Biochemist: A lone phenylalanine sits in a largely polar site on our target, UPF0102 protein CH330_03740 from Bacteria division WOR-3.

The target reads: MNRKAVGQKGEQLACDFLKEKGYRILDRNHRSRLGEIDIVCNDSGAIVFVEVKTRTSNRFGLPAESVGPQKQKRLRRLAQEYLITHQLEQCDVRFDVLSIMLSSEPPAIEHIYGAF

The starting antibody Fv reads: VH: EVQLVESGGGLVQPGGSLRLSCAASGFTFSNYWMHWVRQAPGKGLEWVGAINPGSGSTNYADSVKGRFTISADTSKNTAYLQMNSLRAEDTAVYYCARDIKSPLKGIMGYWGQGTLVTVSS VL: DIQMTQSPSSLSASVGDRVTITCRASQVIDFELAWYQQKPGKAPKLLIYADDLLQSGVPSRFSGSGSGTDFTLTISSLQPEDFATYYCQQYYSYPLTFGQGTKVEIK

Backbone model:
């Protein structure tokens, strides 16, 4: 499976997982000059910005993958831009991480609520 | 409507103590960083410190560390600045301020009217 | 601590002029800079944050730009109500720090 196919599968699994939890998907692969956001969704009125980490390695038990400080700062700015553009400034905001292991059957998904 | 009202300013001798209050209304107090910023007469703005009322986390400017303590009482929607070992250079108008509603932090979008602290013999 | 240095300390200008104020950080702060306006006897008012994002209710004649360490506030056509002191402030790291201020006066 090439890198594009791995990323597409991981992202689709992430969207399916979030929908099953009752989240509404608002946007996928949002890009701007500031960078990109993998998934934007709504969880009971909060706007959730989701980073998807897809792996094919069989390493379990590792701590939840963290987003580095510089990427956190960029995601926060990109989130603010998103809120302004979509007139969502009044909404609460959250940043989540989904870690997806494709080598598992079924694929293992770890959801880190409010990762940062 | 977001409102911040400082009180407790006044005249105090060097080495003395004073406690400032910032009464907050119009928002969920525990959700926003609160800041103290001071301005000496005819001078610029100097950040004093901040508190997250929800977590109790604090940060201070070096010029006040060990002398000033910031606290918050979420049941009263009030932040406090306890100032000890006061010096003449602490003479200033003291403002409290709240962050904007944003994933970005440290951006003071709402300010009180300020309260004057004069440290003089 | 991150030092913020504004230039100029003061300037004189006429209504309608384009005014430019600069702010330099002692280290890279990416985009994490805000601009405030303060009139005599009043609390500061937030104008711009995140380098170039305009606070709600602020006139579009105000704009911000910059990169890394060097930032600029521009007033495209100065109005009578714009005569004030302007401060930059970084929020990249604690302690939060302000520039020394730039006073904009009537020529």
């Amino acid at each position: 499976m090439n890198r594009k196919a791995v990323g597409q599968k991981g992202e689709q699994l992430a969207c399916d997982f979030l929908k099953e939890k009752g989240y509404r998907i608002l946007d996928r692969n949002h890009r701007s000059r500031l960078g990109e956001i993998d998934i934007v969704c709504n969880d009971s009125g909060a706007i959730v910005f989701v980073e998807v980490k897809t792996r094919t390695s069989n390493r379990f038990g590792l701590p939840a993958e963290s987003v580095g400080p510089q990427k956190q700062k960029r995601l926060r700015r990109l989130a603010q831009e998103y809120l302004i553009t979509h007139q969502l400034e009044q909404c609460d905001v959250r940043f989540d991480v989904l870690s997806i292991m494709l080598s598992s059957e079924p694929p293992a998904i770890e959801h880190i609520y409010g990762a940062f | 409507e977001v409102q911040l009202v400082e009180s407790g300013g006044g005249l105090v001798q060097p080495g003395g103590s004073l406690r400032l209050s910032c009464a907050a209304s119009g928002f969920t107090f525990s959700n926003y960083w609160m800041h103290w910023v001071r301005q000496a007469p005819g001078k610029g703005l100097e950040w004093v410190g901040a508190i997250n009322p929800g977590s109790g986390s604090t940060n201070y400017a070096d010029s006040v560390k060990g002398r000033f303590t910031i606290s918050a009482d979420t049941s009263k929607n009030t932040a406090y600045l306890q100032m000890n070992s006061l010096r003449a250079e602490d003479t200033a108008v003291y403002y409290c301020a709240r962050d904007i509603k944003s994933p970005l932090k440290g951006i003071m979008g709402y300010w009180g009217q300020g309260t004057l602290v004069t440290v003089s013999s | 601590d991150i030092q913020m240095t504004q230039s100029p300390s003061s300037l004189s200008a006429s209504v309608g002029d384009r005014v430019t104020i600069t702010c330099r950080a002692s280290q890279v702060i990416d985009f994490e800079l805000a601009w405030y306006q303060q009139k005599p006897g009043k609390a500061p008012k937030l104008l711009i944050y995140a380098d170039d994002l305009l606070q709600s209710g602020v006139p579009s004649r105000f704009s911000g730009s910059g990169s890394g360490t060097d930032f600029t506030l521009t007033i495209s056509s100065l109005q009578p109500e714009d005569f004030a002191t302007y401060y930059c402030q970084q929020y990249y790291s604690y302690p939060l720090t302000f520039g020394q201020g730039t006073k904009v006066e009537i020529k």

Structural biologist: All structures and mutation effects here are inferred from computation rather than measured. Numbering is sequential along each chain. HC and LC mark the binder's heavy and light chains; unmarked residues are the target's.

Biochemist: The first round pairs LC p.Leu33Val with LC p.Leu96Tyr. Neither leucine steadily touches the target. Which binds more tightly, this variant or our starting reference?

Structural biologist: The reference, by a wide predicted margin. The variant has no reliable pose, which the contacts don't explain.

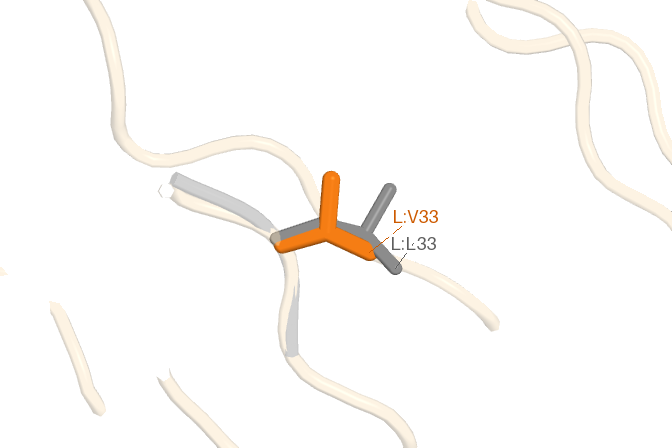
LC p.Leu33Val overlaid on the earlier pose, old side chain gray and new orange, with no target residue (blue elsewhere) nearby. Here and below, any dashes link polar atoms that lie close in one sampled model; the description keeps to bonds found in a majority of the models.

Biochemist: What do LC p.Glu32Arg and LC p.Tyr49Phe do? The glutamate salt-bridges Lys73; the tyrosine hydrogen-bonds to Gln80.

Structural biologist: Predicted binding becomes far weaker, without a credible pose. Arginine may repel Lys73, and phenylalanine lacks the hydrogen-bonding hydroxyl.

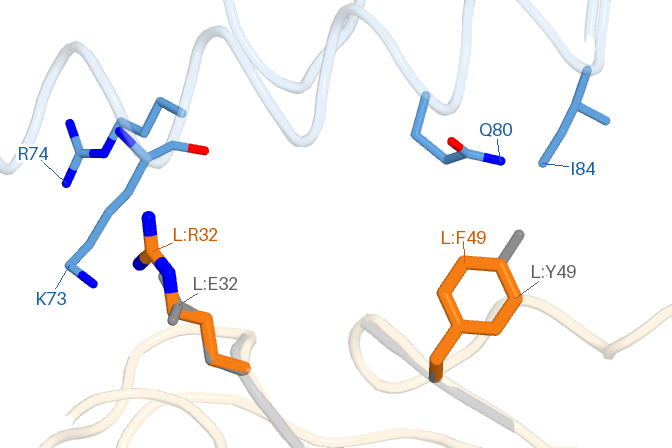
LC p.Glu32Arg and LC p.Tyr49Phe overlaid near Lys73 and Gln80.

Biochemist: Is HC p.Lys101Leu with LC p.Phe31Tyr a gain? The lysine contacts target Gln90 and Asp92; the phenylalanine lies against Lys73 and Arg77.

Structural biologist: No, a large predicted loss, with placement uncertain. Leucine cannot keep the salt bridge to target Asp92, though tyrosine's hydroxyl could also interfere.

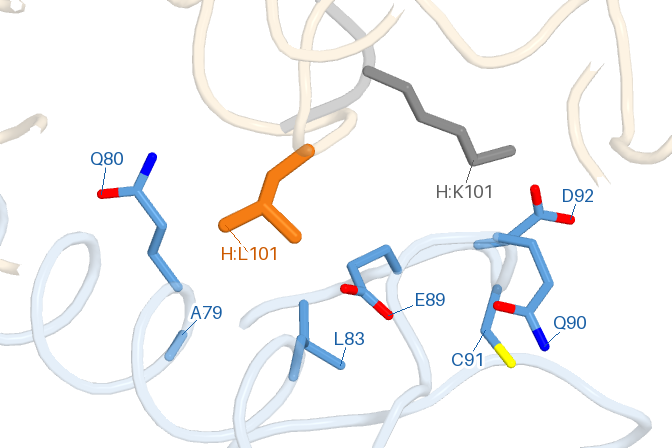
HC p.Lys101Leu near target Gln90 and Asp92.

Biochemist: Take LC p.Asp51Glu, LC p.Tyr92Asp and LC p.Ser93Asn. Only the tyrosine has steady contacts, with Gln70 and Lys73. Does variant or reference bind better?

Structural biologist: The variant is predicted far tighter and becomes the reference. LC Asp92 keeps the backbone hydrogen bond to Lys73 and takes over its salt bridge from LC Glu32. LC Asn93 grazes Lys73; LC Glu51 lacks steady contacts. Arg74 gains a salt bridge from LC Asp30 and packing from LC Phe31. Better charge matching probably helps, but no mutation is isolated.

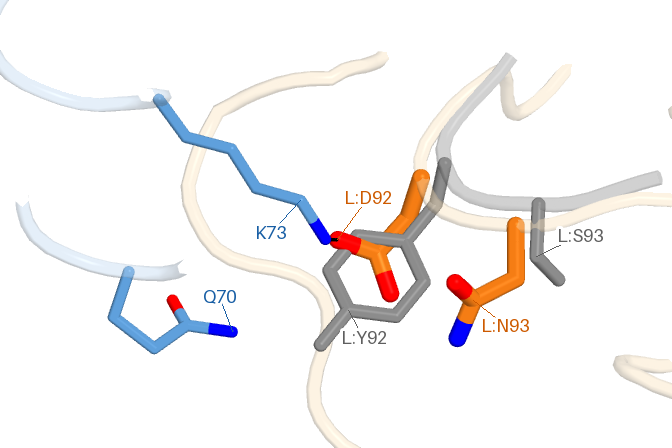
LC p.Tyr92Asp and LC p.Ser93Asn near Gln70 and Lys73.

Biochemist: What follows from HC p.Leu104Asn with LC p.Leu53Phe? The first leucine touches Arg76, Arg77 and Gln80, the second Arg77 and Ile84.

Structural biologist: Much weaker modelled binding, and no dependable pose. Asparagine may be too polar for this helical surface, or phenylalanine too bulky.

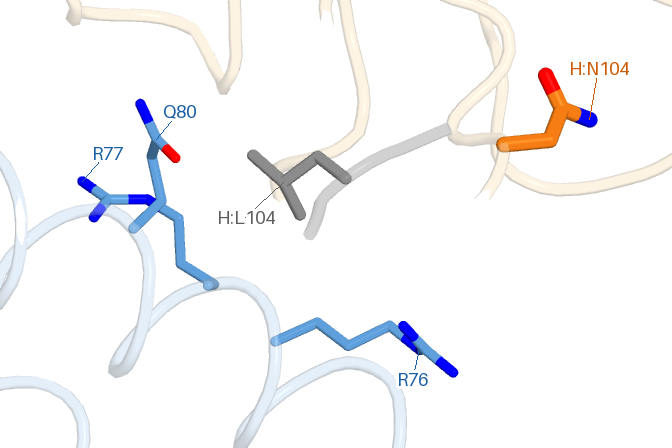
HC p.Leu104Asn overlaid near Arg76, Arg77 and Gln80.

Biochemist: Do HC p.Pro103Leu, LC p.Glu32Asp and LC p.Asp92Glu gain binding? The proline nestles among Arg76, Ala79, Gln80, Leu83 and that lone Phe95; both acids reach Lys73, the glutamate only just.

Structural biologist: No, predicted binding falls sharply, leaving the pose unresolved. Proline's ring may shape CDR-H3, and changing the acids' lengths could misplace their charges.

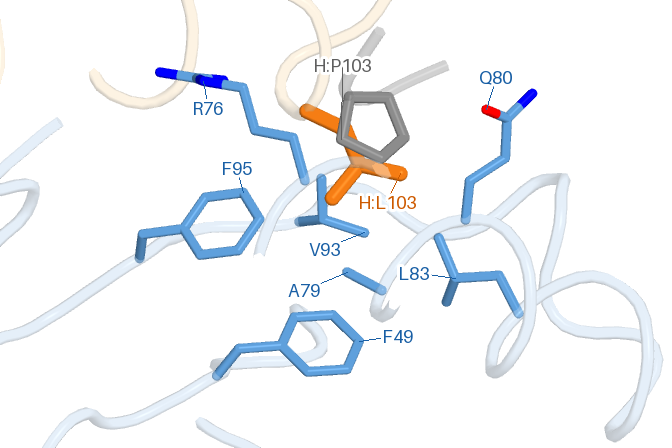
HC p.Pro103Leu near Ala79, Leu83 and Phe95.

Biochemist: HC p.Pro103Gln with LC p.Glu32Gln replaces the same nestled proline and glancing glutamate. Which design binds more tightly?

Structural biologist: The reference, by far, in the prediction. The variant cannot be placed confidently; polar glutamine probably suits the proline's hydrophobic patch poorly.

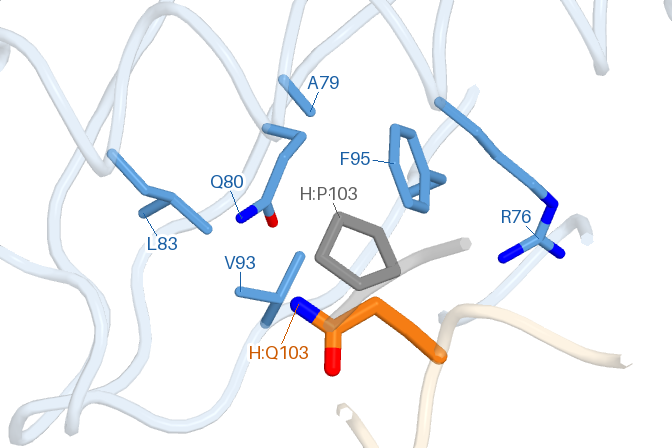
HC p.Pro103Gln overlaid near Leu83 and Phe95.

Biochemist: What about HC p.Asp99Glu with LC p.Leu33Val, where neither original residue has steady target contacts?

Structural biologist: Computed binding becomes stronger, and both join the reference. Neither new residue engages the target, so contacts don't explain it.

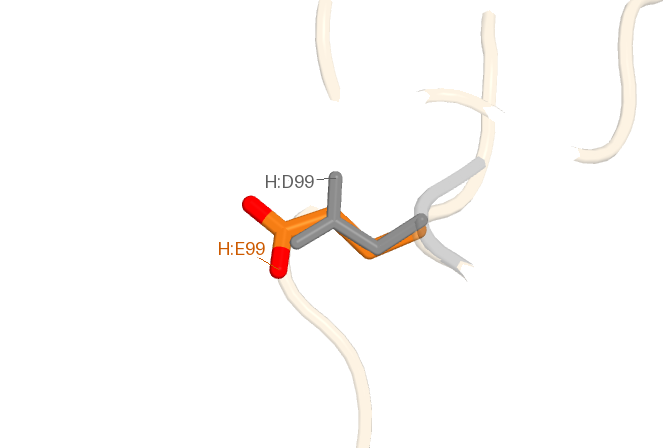
HC p.Asp99Glu, with no target residue nearby.

Biochemist: Is LC p.Phe31Asn with LC p.Asp52Glu a gain? The ring rests against Lys73, Arg74 and Arg77; the aspartate salt-bridges Arg33 and Arg77.

Structural biologist: No, a heavy predicted loss. Both positions disengage and the pose shifts, bringing HC Tyr32 to target Asp92. Asparagine likely offers too little packing surface, and glutamate may fit the arginine pair poorly.

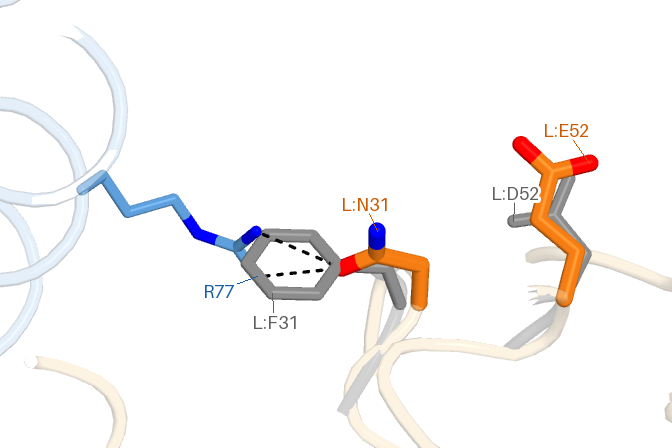
LC p.Phe31Asn and LC p.Asp52Glu near Arg77, with the old binder overlaid on the new pose.

Biochemist: Compare HC p.Pro103His plus LC p.Leu53Gln with the reference. The proline meets the Phe95 patch, the leucine Arg77 and Ile84. Which binds better?

Structural biologist: The reference is expected to bind far better. No convincing variant pose emerges, plausibly because two nonpolar contacts turn polar.

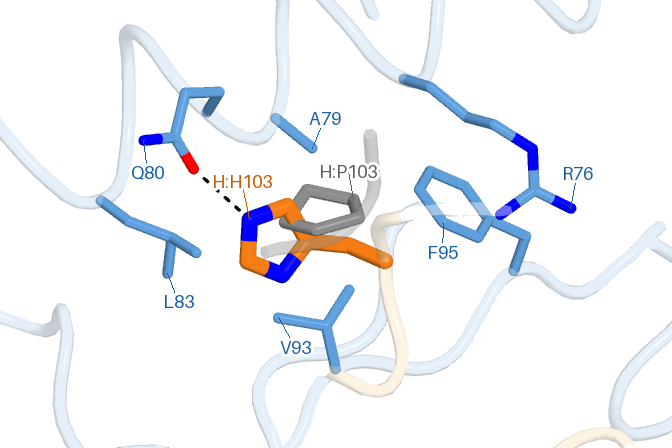
HC p.Pro103His near Ala79, Leu83 and Phe95.

Biochemist: What consequence do LC p.Tyr91Phe and LC p.Leu96Tyr have? Neither position consistently touches the target.

Structural biologist: Predicted binding strengthens, making this the reference. Both stay off the target, and LC Ala50 stops packing against Arg77, which leaves the gain unexplained. Both mutations from the first round are now present, so their effect apparently depends on context.

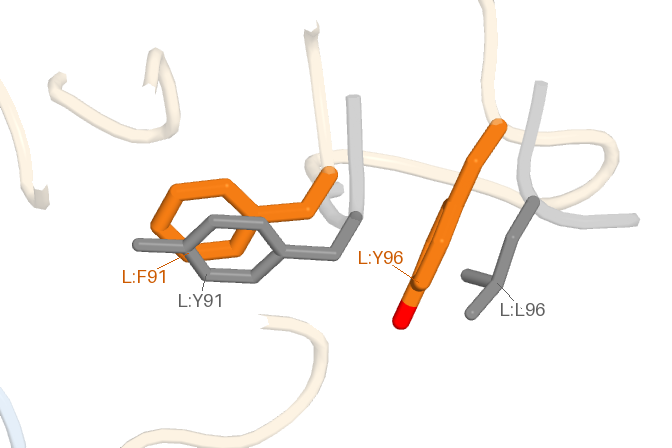
LC p.Tyr91Phe and LC p.Leu96Tyr, with no target residue nearby.

Biochemist: Should LC p.Asp30Ser with LC p.Ala50Pro count as a gain? The aspartate hydrogen-bonds to Gln70 and salt-bridges Arg74; the alanine has a backbone hydrogen bond to Arg77.

Structural biologist: No, it loses predicted binding. Serine keeps Gln70 and adds a backbone bond to Arg77, while proline makes one to Gln80. Losing the Arg74 salt bridge may matter, as may losing the one LC Glu32 has regained with Lys73.

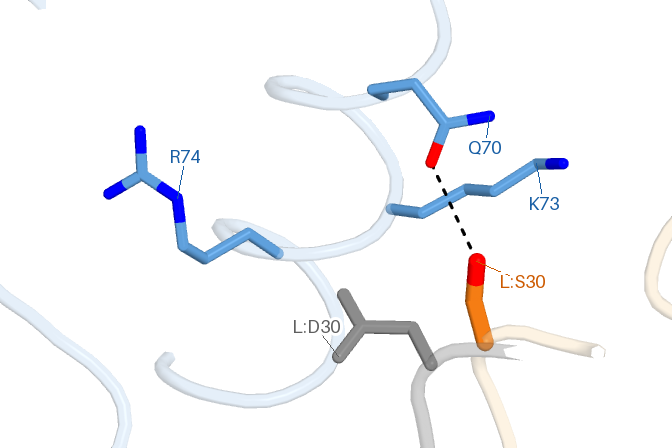
LC p.Asp30Ser near Gln70, Lys73 and Arg74.

Biochemist: Consider LC p.Phe31Leu with LC p.Glu51Asp. The ring now covers Leu34, Lys73, Arg74 and Arg77, and the glutamate salt-bridges Arg33. Is variant or reference tighter?

Structural biologist: The reference, by a large computed margin. Leucine retains only Leu34, and aspartate loses Arg33. Both probably lack reach.

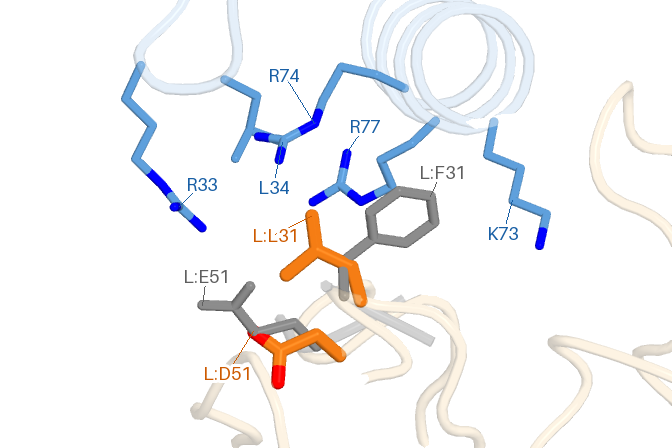
LC p.Phe31Leu and LC p.Glu51Asp near Arg33, Leu34 and Arg77.

Biochemist: What happens with HC p.Leu104Phe and LC p.Leu53Glu? Both leucines touch Arg77 and Gln80; the first adds Arg76, the second Ile84.

Structural biologist: Modelled binding weakens greatly. Phenylalanine keeps the same partners, but glutamate disengages and the pose shifts. Charge beside Ile84, or the larger ring, could be responsible.

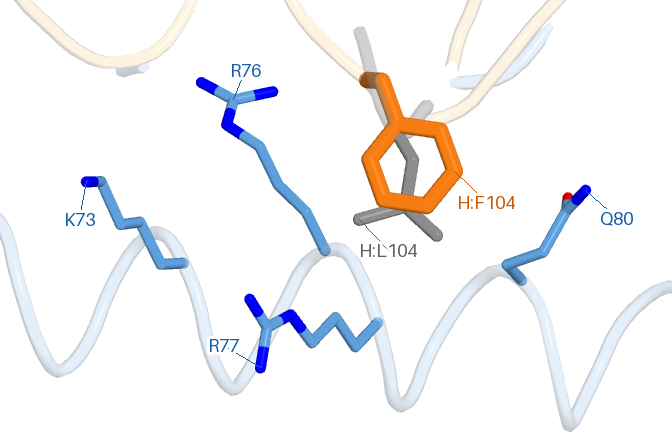
HC p.Leu104Phe near Arg76, Arg77 and Gln80.

Biochemist: Does HC p.Pro103Gly with LC p.Asp30Thr gain binding? The proline occupies the Phe95 patch; the aspartate holds Gln70 and Arg74.

Structural biologist: No, predicted binding drops steeply, with no trustworthy pose. Glycine likely sacrifices packing and rigidity, and threonine cannot form a salt bridge.

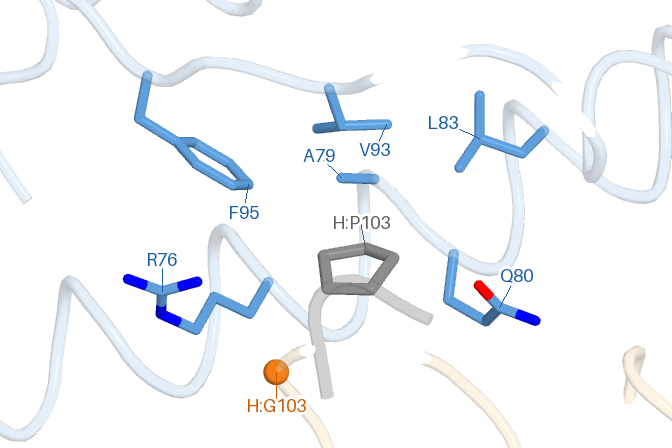
HC p.Pro103Gly overlaid near Leu83 and Phe95.

Biochemist: HC p.Lys101Asn with HC p.Pro103Leu replaces that proline and the lysine paired with target Asp92. Which design binds more tightly?

Structural biologist: The reference is predicted to. Asparagine hydrogen-bonds to Gln80 instead, and HC Ser102 loses its bond there. Leucine fits the patch but misses Leu83. The lost charge pair or a looser loop may account for it.

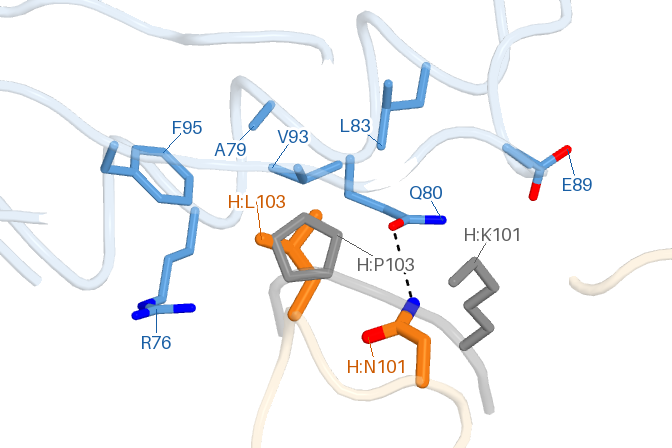
HC p.Lys101Asn and HC p.Pro103Leu near Gln80, Leu83 and Phe95.

Biochemist: Which design comes out best?

Structural biologist: The one carrying HC p.Asp99Glu and, on LC, p.Leu33Val, p.Asp51Glu, p.Tyr91Phe, p.Tyr92Asp, p.Ser93Asn and p.Leu96Tyr. It is confidently modelled and predicted to bind far better than the start.

It reads: VH: EVQLVESGGGLVQPGGSLRLSCAASGFTFSNYWMHWVRQAPGKGLEWVGAINPGSGSTNYADSVKGRFTISADTSKNTAYLQMNSLRAEDTAVYYCAREIKSPLKGIMGYWGQGTLVTVSS VL: DIQMTQSPSSLSASVGDRVTITCRASQVIDFEVAWYQQKPGKAPKLLIYAEDLLQSGVPSRFSGSGSGTDFTLTISSLQPEDFATYYCQQFDNYPYTFGQGTKVEIK

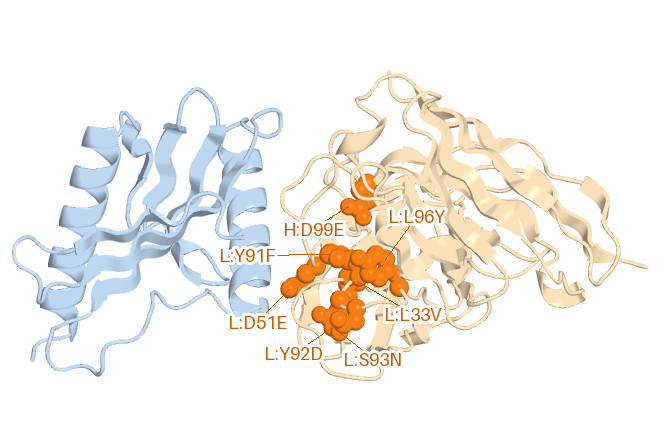
The final complex, target pale blue and binder pale orange, with mutated side chains as orange spheres.

Biochemist: What does this target want from a binder?

Structural biologist: The predictions favor nonpolar packing ringed by complementary charges. HC Pro103 fills the patch of Ala79, Leu83 and Phe95, while HC Leu104, LC Leu53 and aromatic LC Phe31 lie along the helix. HC Ser102 and LC Tyr49 hydrogen-bond to Gln80.

Acids meet the basic residues: LC Asp30 for Arg74, LC Glu32 and LC Asp92 for Lys73, LC Glu51 for Arg33, and LC Asp52 for Arg33 and Arg77. HC Lys101 answers target Asp92.

The predictions disfavor replacing the proline, shrinking the aromatic ring, making those leucines polar, or removing or reversing paired charges. Every round combines mutations, so each preference remains an inference.